# Nanobody mutations at a surface of DNA polymerase III subunit beta

A protein surface that mixes charged and nonpolar side chains poses a chemical problem: a binder must exclude water from the greasy parts without burying polar groups that have no partner. The surface here belongs to DNA polymerase III subunit beta from Alphaproteobacteria, and the binder is a 117-residue nanobody. All structures and effects on binding are computed, and none is measured.

Target sequence: MKLADVLATLKKAEPELRPHGVLHAGVFGSVARGENRHDSDIDIAVDLDDLTVLTIYDYAHVKNVVADLFDLPVDVVNRAALKPYLRDHVERELVYAF

Starting nanobody: EVQLVESGGGLVQPGGSLRLSCAASGGTLSGYVVGWFRQAPGKEREFVAAIRWSDGSTAYADSVKGRFTISADNSKNTAYLQMNSLKPEDTAVYYCAKKYVAIVDDWGQGTLVTVSS

Predicted complex (target, then binder):
Amino acid sequence: MKLADVLATLKKAEPELRPHGVLHAGVFGSVARGENRHDSDIDIAVDLDDLTVLTIYDYAHVKNVVADLFDLPVDVVNRAALKPYLRDHVERELVYAF
Amino acid sequence: EVQLVESGGGLVQPGGSLRLSCAASGGTLSGYVVGWFRQAPGKEREFVAAIRWSDGSTAYADSVKGRFTISADNSKNTAYLQMNSLKPEDTAVYYCAKKYVAIVDDWGQGTLVTVSS
């Protein structure tokens, strides 16, 4: 999938993602850099509401809902939980859909 | 390091009220989300209520909305759970927990609440 297609899919899904605590969602990794192959994983970073997403089960549900938007493997990361060096790296290439 | 101690559990009749306390020691709760969870015998631990310490925003499980109120007293470094209109299905061990950034990272030892005739 191209970056624009992933962003459009995420943006369209915003009303369904927000009730699960997804405040913002963006694309990083090879798709964001335009370096992805046809079968590449889709890397998505999310910003989460800390009153909605409290436990590992809440987070797993968020990951499942986001992954179900795509036919390719999706890697979902919580941007706020990334270690500083990795968060800086992700944020340099992150393109928000919403 | 911040440690949590729950208190206020006990035996109460249906329709009654209790107030649980979650006192923190060893540091401030600034920057934390503090929550109450409960576990009935043979069931998994479930969410009850949470409060964001910084701005007082709250969230509740559907099963307790309108009956339970979570609050915070910064001067006492304590969170409270006011439980009204108690029902037998509210019987459980109630745990206070804190969350910094990601996921709940620490739990109290629990306080037993029994709602019975």
């Amino acid at each position: 999938m191209k970056l624009a297609d992933v962003l459009a899919t995420l943006k369209k899904a915003e009303p369904e993602l927000r009730p699960h605590g997804v405040l913002h969602a963006g694309v990083f990794g090879s798709v964001a850099r335009g370096e992805n192959r046809h079968d590449s994983d889709i890397d998505i970073a999310v910003d989460l509401d800390d009153l909605t997403v409290l436990t590992i089960y809440d987070y797993a549900h968020v990951k499942n809902v986001v992954a179900d938007l795509f036919d390719l493997p999706v890697d979902v990361v919580n941007r706020a939980a990334l270690k500083p060096y990795l968060r800086d790296h992700v944020e340099r290439e992150l393109v928000y859909a919403f | 390091e911040v440690q949590l101690v729950e208190s206020g559990g006990g035996l109460v009749q249906p329709g009654g009220s209790l107030r649980l306390s979650c006192a923190a020691s060893g540091g401030t709760l600034s920057g934390y989300v503090v929550g109450w969870f409960r576990q009935a015998p043979g069931k998994e631990r479930e969410f009850v209520a949470a409060i964001r310490w910084s701005d007082g925003s709250t969230a509740y499980a559907d099963s307790v909305k309108g009956r339970f109120t979570i609050s915070a007293d910064n001067s006492k470094n304590t969170a409270y759970l006011q439980m009204n209109s108690l029902k037998p299905e509210d019987t459980a061990v109630y745990y206070c927990a804190k969350k910094y950034v990601a996921i709940v990272d620490d739990w109290g030892q629990g306080t037993l609440v029994t709602v019975s005739s």

Residues are numbered sequentially along each chain, not by an antibody scheme. Mutations are always in the binder, and each step is compared with the parent, the best design so far. The first parent is the starting nanobody, which has no reliably modelled binding position.

## CDR3 and its neighboring loops

Step 1 introduces K99W and I103N in CDR3, which are predicted to worsen binding. The pair removes a charge, adds a large ring and makes a nonpolar position polar. Neither design docks convincingly, so contacts cannot explain the decline.

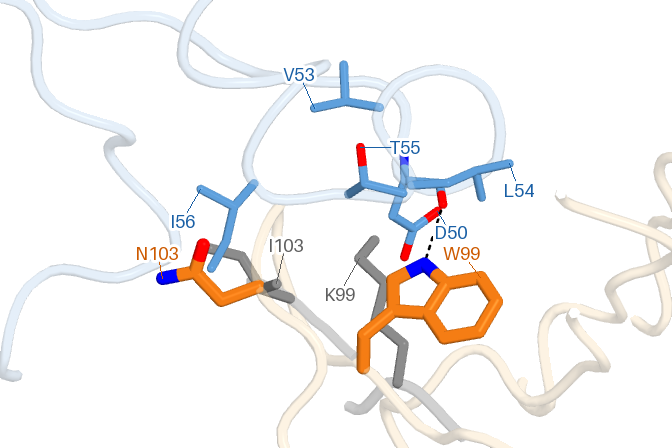
K99W and I103N near target Asp50 and Val53 to Ile56, with old side chains gray, new ones orange and target residues blue. In every panel, a dashed line is a polar contact in that particular model; the text counts only contacts that most of the models share.

In step 2, V33Q in CDR1 lowers predicted affinity. A longer, polar amide replaces a compact nonpolar group, again with no dependable complex to interpret.

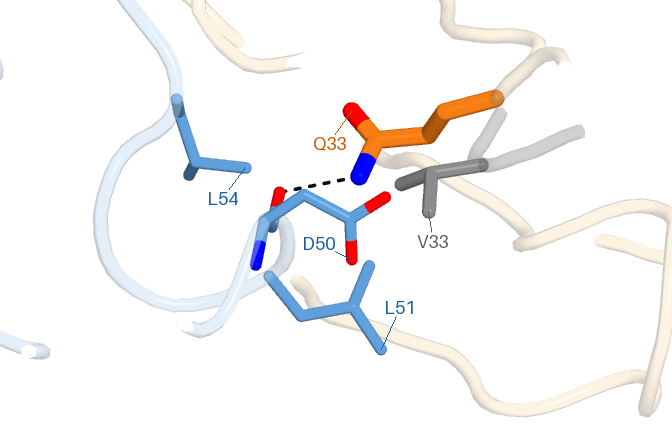
V33Q near target Asp50, Leu51 and Leu54.

With A50M and I51A in CDR2, step 3 is expected to bind more loosely. One side chain grows and its neighbor shrinks, and the binder's placement stays uncertain.

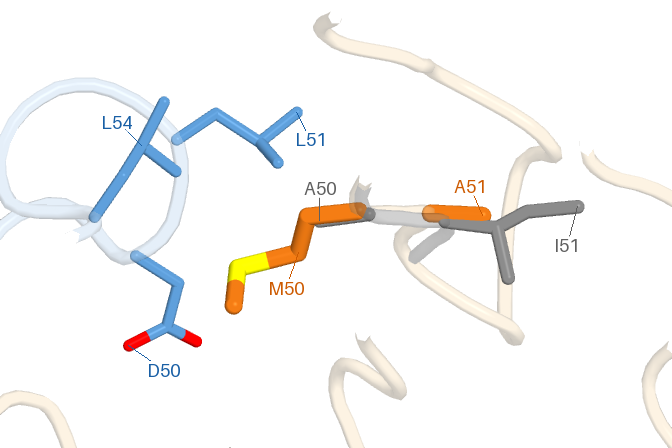
A50M and I51A near target Asp50, Leu51 and Leu54, with the old binder laid onto the new pose.

Step 4, V101M with V104K in CDR3, destabilizes the modelled complex. Lengthening both valines and adding a charge yields no defined interface, and the starting design remains the parent.

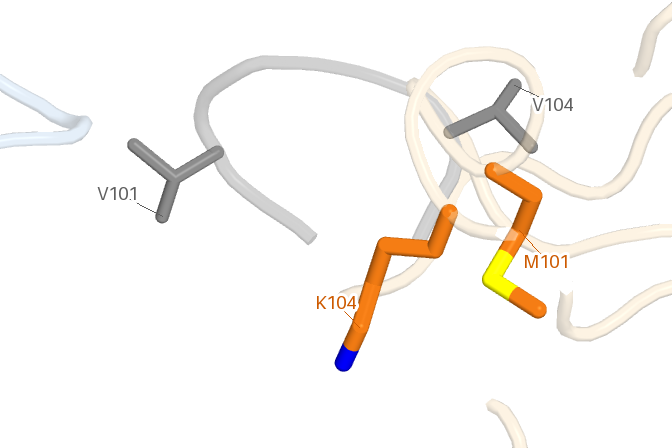
V101M and V104K, with the old binder laid onto the new pose and no target residue close enough to draw.

Step 5 introduces I103F in CDR3, which is predicted to improve binding. A credible pose appears, with the ring against target Thr55, Ile56 and Tyr59, where a loop runs into a helix. The broad nonpolar face plausibly anchors the binder on this patch. This design becomes the parent.

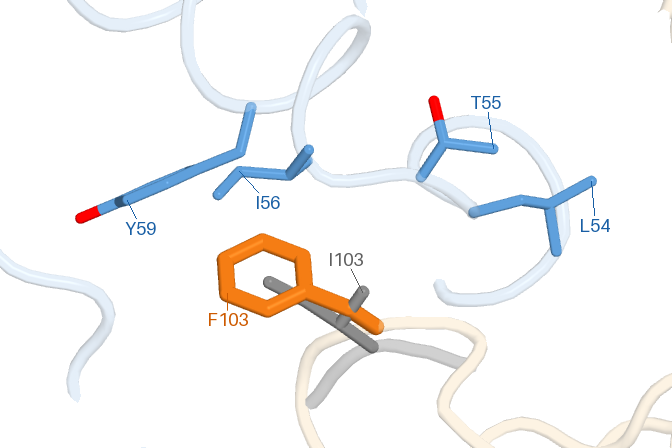
I103F beside target Leu54, Thr55, Ile56 and Tyr59.

## CDR2 and CDR3 along the target loop

In step 6, I51V in CDR2 and F103Q lower predicted affinity, and the pose becomes uncertain. Binder Ile51 only grazes target Leu51 in the parent, so exchanging the well-packed Phe103 for a polar amide is the likelier cause.

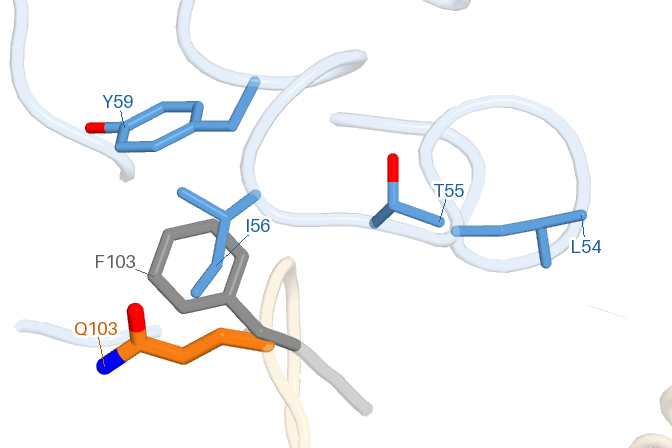
F103Q near target Leu54, Thr55, Ile56 and Tyr59.

With S57E in CDR2 and K99L, step 7 is expected to bind more loosely. The parent's Lys99 hydrogen-bonds to the backbone of target Asp50 and Val53 and rests on target Leu54. Leucine cannot supply those bonds, and the glutamate adds negative charge near an acidic loop. Either could explain why the variant no longer docks reliably.

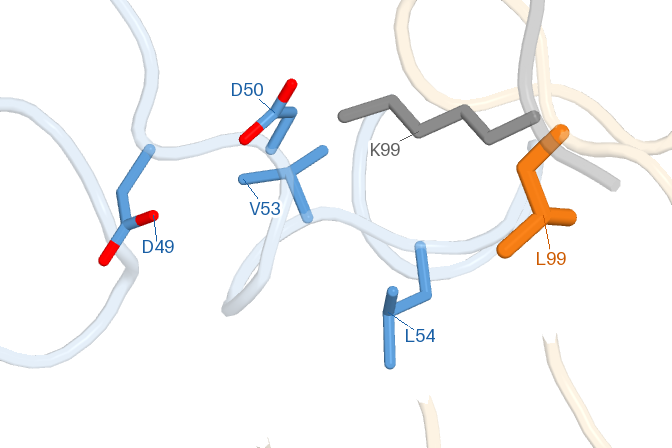
K99L near target Asp49, Asp50, Val53 and Leu54.

Step 8, A50F with A59I in CDR2, destabilizes the modelled complex. In the parent, binder Ala50 lies against target Leu54 and binder Ala59 brushes target Leu51. The variant has no settled pose, perhaps because larger side chains crowd this close approach.

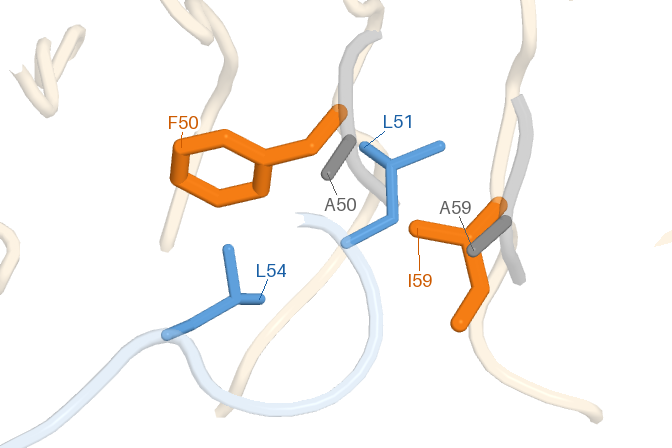
A50F and A59I near target Leu51 and Leu54.

Step 9 introduces R52Y in CDR2 and F103Y, which are predicted to worsen binding greatly. The parent's Arg52 forms salt bridges with target Asp49 and Asp50 and packs against target Leu51. Tyrosine cannot replace that charge, while the second mutation brings a hydroxyl to a largely nonpolar patch. No trustworthy pose survives, and the two effects cannot be separated.

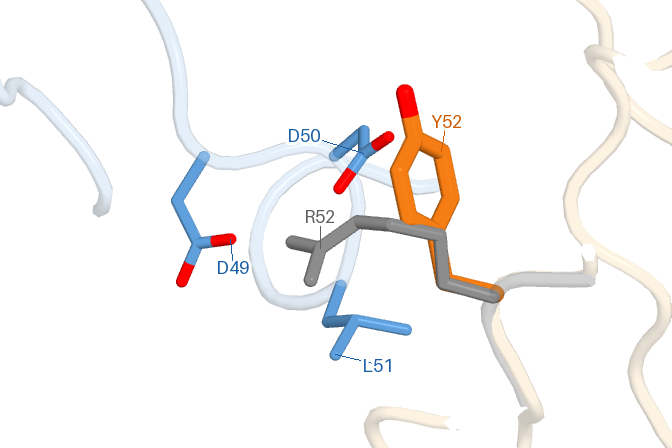
R52Y near target Asp49, Asp50 and Leu51, with the variant laid onto the earlier design's pose.

In step 10, S57R and F103V leave predicted affinity about the same. Binder Arg57 just skims target Leu51, as serine does, and Val103 contacts target Leu54, Thr55 and Ile56 but misses Tyr59. Binder Lys99 gains a salt bridge to target Asp50, while binder Arg52 loses target Asp49 and Leu51. Gains and losses may cancel, and a ring at 103 appears dispensable in this combination. The parent is retained.

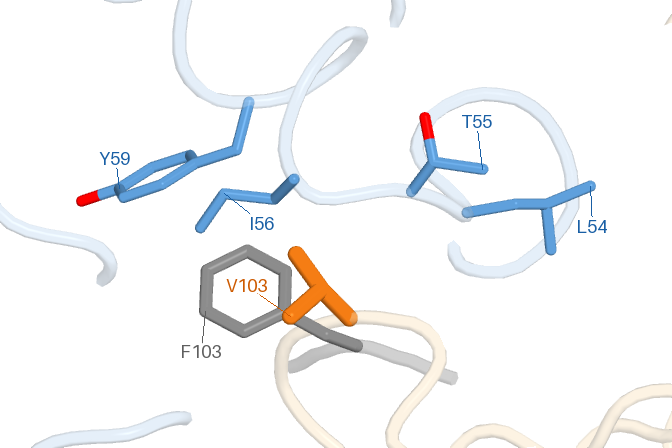
F103V beside target Leu54, Thr55, Ile56 and Tyr59.

With I51T and F103I, step 11 is expected to bind more loosely. It restores the isoleucine of the poorly docked starting design and makes position 51 more polar, and the pose is again uncertain. Since valine is tolerated at 103 in step 10, side-chain size alone does not explain this.

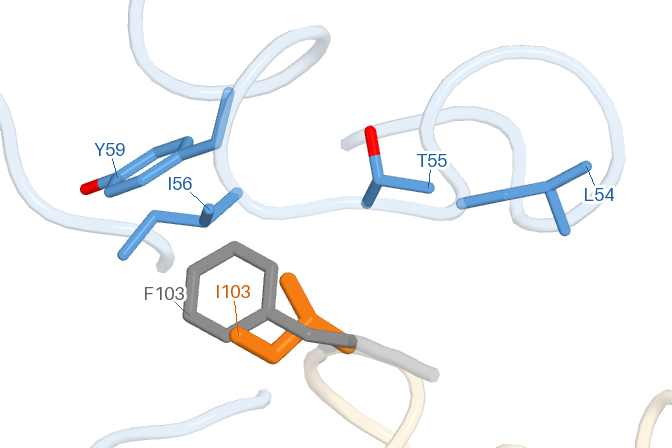
F103I near target Leu54, Thr55, Ile56 and Tyr59.

## Around target Asn78 and the aspartate pair

Step 12, V101T with A102E in CDR3, stabilizes the modelled complex. Thr101 gives up valine's packing on target Ala80 and Ala81 and finds no steady partner. Glu102, replacing an alanine that scarcely reaches target Val53 and Leu54, hydrogen-bonds to target Asn78 and contacts target Ala81. Contact with target Leu54 is lost by binder Ala50 and gained by Phe103. The new hydrogen bond may drive the gain, though it is not tested alone. Both mutations are carried forward.

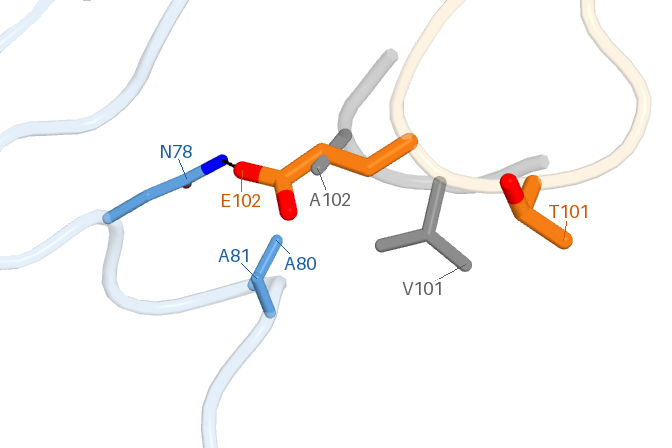
V101T and A102E near target Asn78, Ala80 and Ala81.

Step 13 introduces V33S and K99M, which are predicted to improve binding. Ser33 largely withdraws from target Asp50 and Leu51, and Met99 trades lysine's backbone hydrogen bonds for packing on target Leu54, a good match for its flexible nonpolar chain.

The pose also shifts. Framework Glu44 hydrogen-bonds to target Tyr57, and binder Ala59 and Tyr100 settle against target Leu51 and Asp50, respectively. Framework Phe37 leaves target Leu54 and Thr55, and binder Glu102 leaves target Ala81. The benefit may come from this rearrangement as a whole, and the variant becomes the parent.

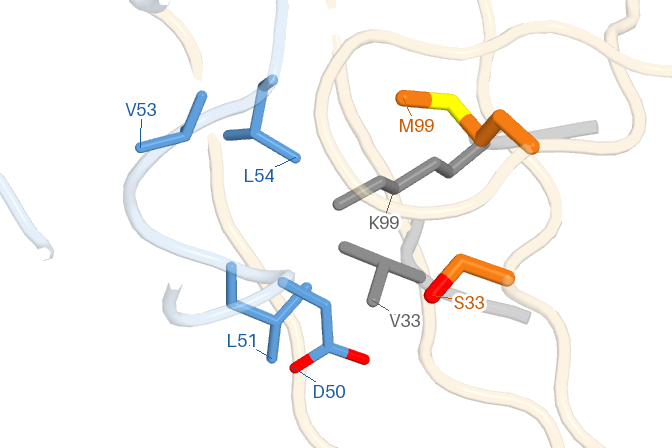
V33S and K99M beside target Asp50, Leu51, Val53 and Leu54.

In step 14, R52N and S57R lower predicted affinity. Binder Asn52 offers only a hydrogen bond to target Asp50, in place of arginine's salt bridges to both aspartates. Binder Arg57 takes up an ion pair with target Asp50 and packing on target Leu51, but target Asp49 loses its partner. The charge seems better placed at 52.

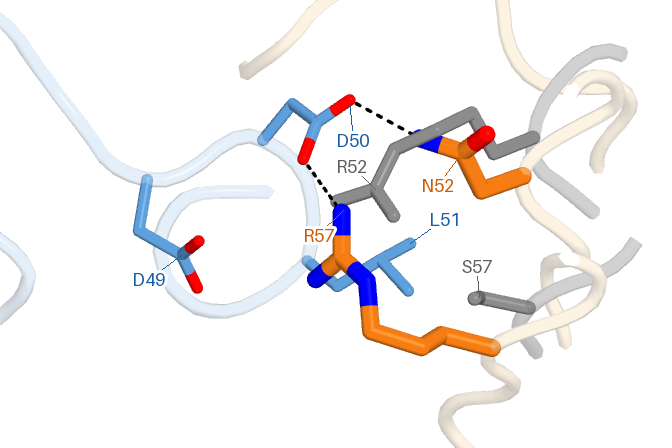
R52N and S57R beside target Asp49, Asp50 and Leu51.

## Binder positions 101 to 104

With F103I and V104I, step 15 is expected to bind far more tightly. In the shifted pose, Phe103 contacts only target Ala81, whereas Ile103 reaches both Ala80 and Ala81. The changed surroundings may be why isoleucine fares differently than in step 11. Position 104 makes no lasting target contact before or after, so any contribution is probably indirect, and the contacts only partly explain so large a gain. Both mutations are kept.

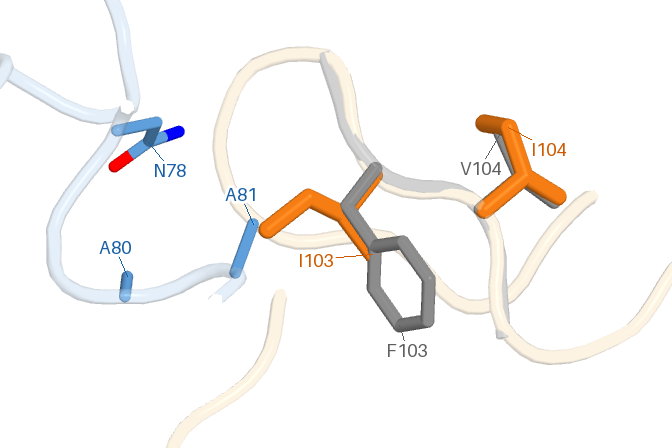
F103I and V104I near target Asn78, Ala80 and Ala81.

Step 16, T101V with E102A, strongly destabilizes the modelled complex. In the parent, both binder residues now hydrogen-bond to target Asn78; Thr101 also packs against target Leu48 and Asp50, and Glu102 against target Thr55, Ile56 and Tyr59. Val101 keeps threonine's packing and adds target Val53. Ala102 retains target Thr55 and makes a backbone hydrogen bond with target Val53. These contacts apparently cannot offset the loss of both bonds to Asn78 and of the helix packing.

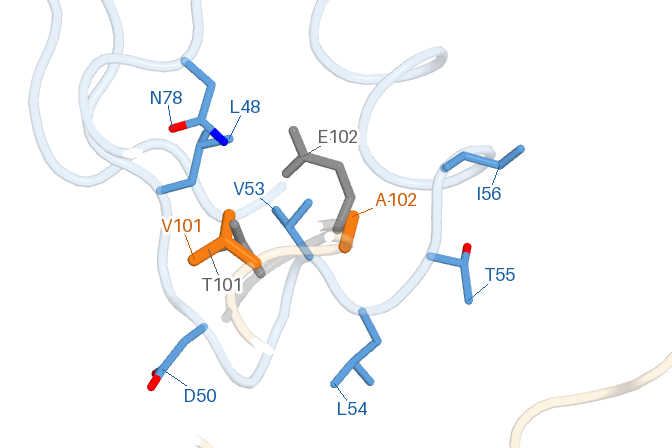
T101V and E102A among target Leu48, Asp50, Val53, Thr55, Ile56 and Asn78.

In step 17, T101L sharply lowers predicted affinity, and no reliable pose remains. Leucine lacks the hydroxyl that bonds to target Asn78 and may be too bulky for the space beside target Leu48 and Asp50. This single mutation shows that position 101 matters in itself.

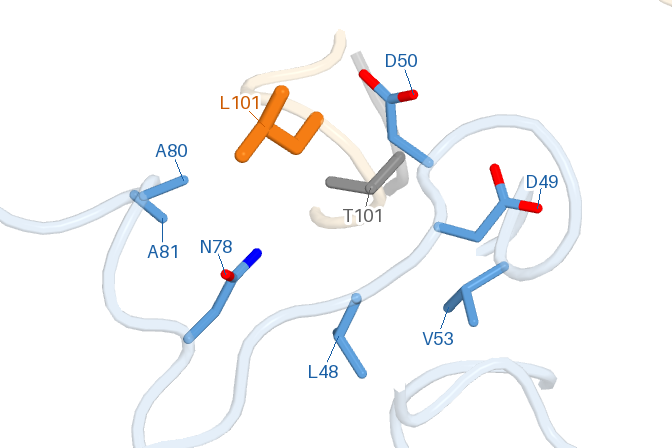
T101L near target Leu48, Asp50, Asn78, Ala80 and Ala81.

## The assembled interface

The best design comes from step 15. It has a confidently modelled interface and is predicted to bind far better than the start. It carries V33S, K99M, V101T, A102E and V104I, with position 103 back at its original isoleucine.

Final nanobody: EVQLVESGGGLVQPGGSLRLSCAASGGTLSGYSVGWFRQAPGKEREFVAAIRWSDGSTAYADSVKGRFTISADNSKNTAYLQMNSLKPEDTAVYYCAKMYTEIIDDWGQGTLVTVSS

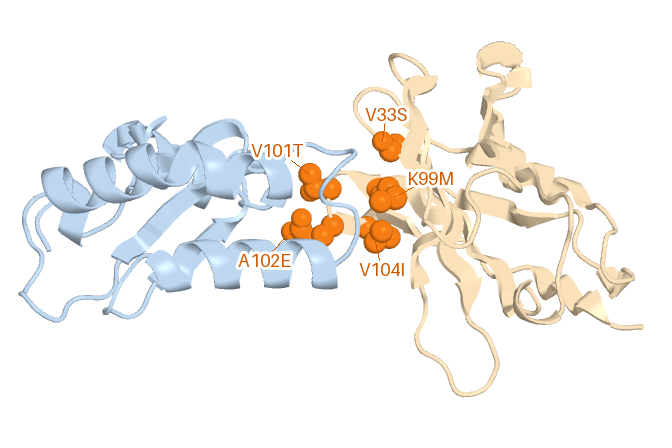
The final complex, with the target pale blue, the binder pale orange and side chains that differ from the start as orange spheres.

The predictions favor three features in a binder for this target. The first is a positive charge that reaches both target Asp49 and Asp50, supplied by Arg52. The second is a pair of hydrogen-bonding partners for target Asn78: a small hydroxyl side chain at 101 and a longer polar one at 102, whose stem also covers target Thr55, Ile56 and Tyr59.

The third is well-fitted nonpolar packing, with binder Met99 and Phe47 on target Leu54, binder Ala59 on target Leu51, and binder Ile103 on target Ala80 and Ala81. Binder Tyr100, against target Asp50 and Ala80, and Glu44, bonded to target Tyr57, complete the interface.

The predictions disfavor a larger nonpolar side chain at binder position 101. On the weaker evidence of paired mutations, they also disfavor stripping the polar groups from 101 and 102, removing the charge at 52, placing polar groups at 103, and adding bulk at 50 and 59. The preferred shape at 103 appears to depend on the pose, so it is worth retesting whenever the binder shifts.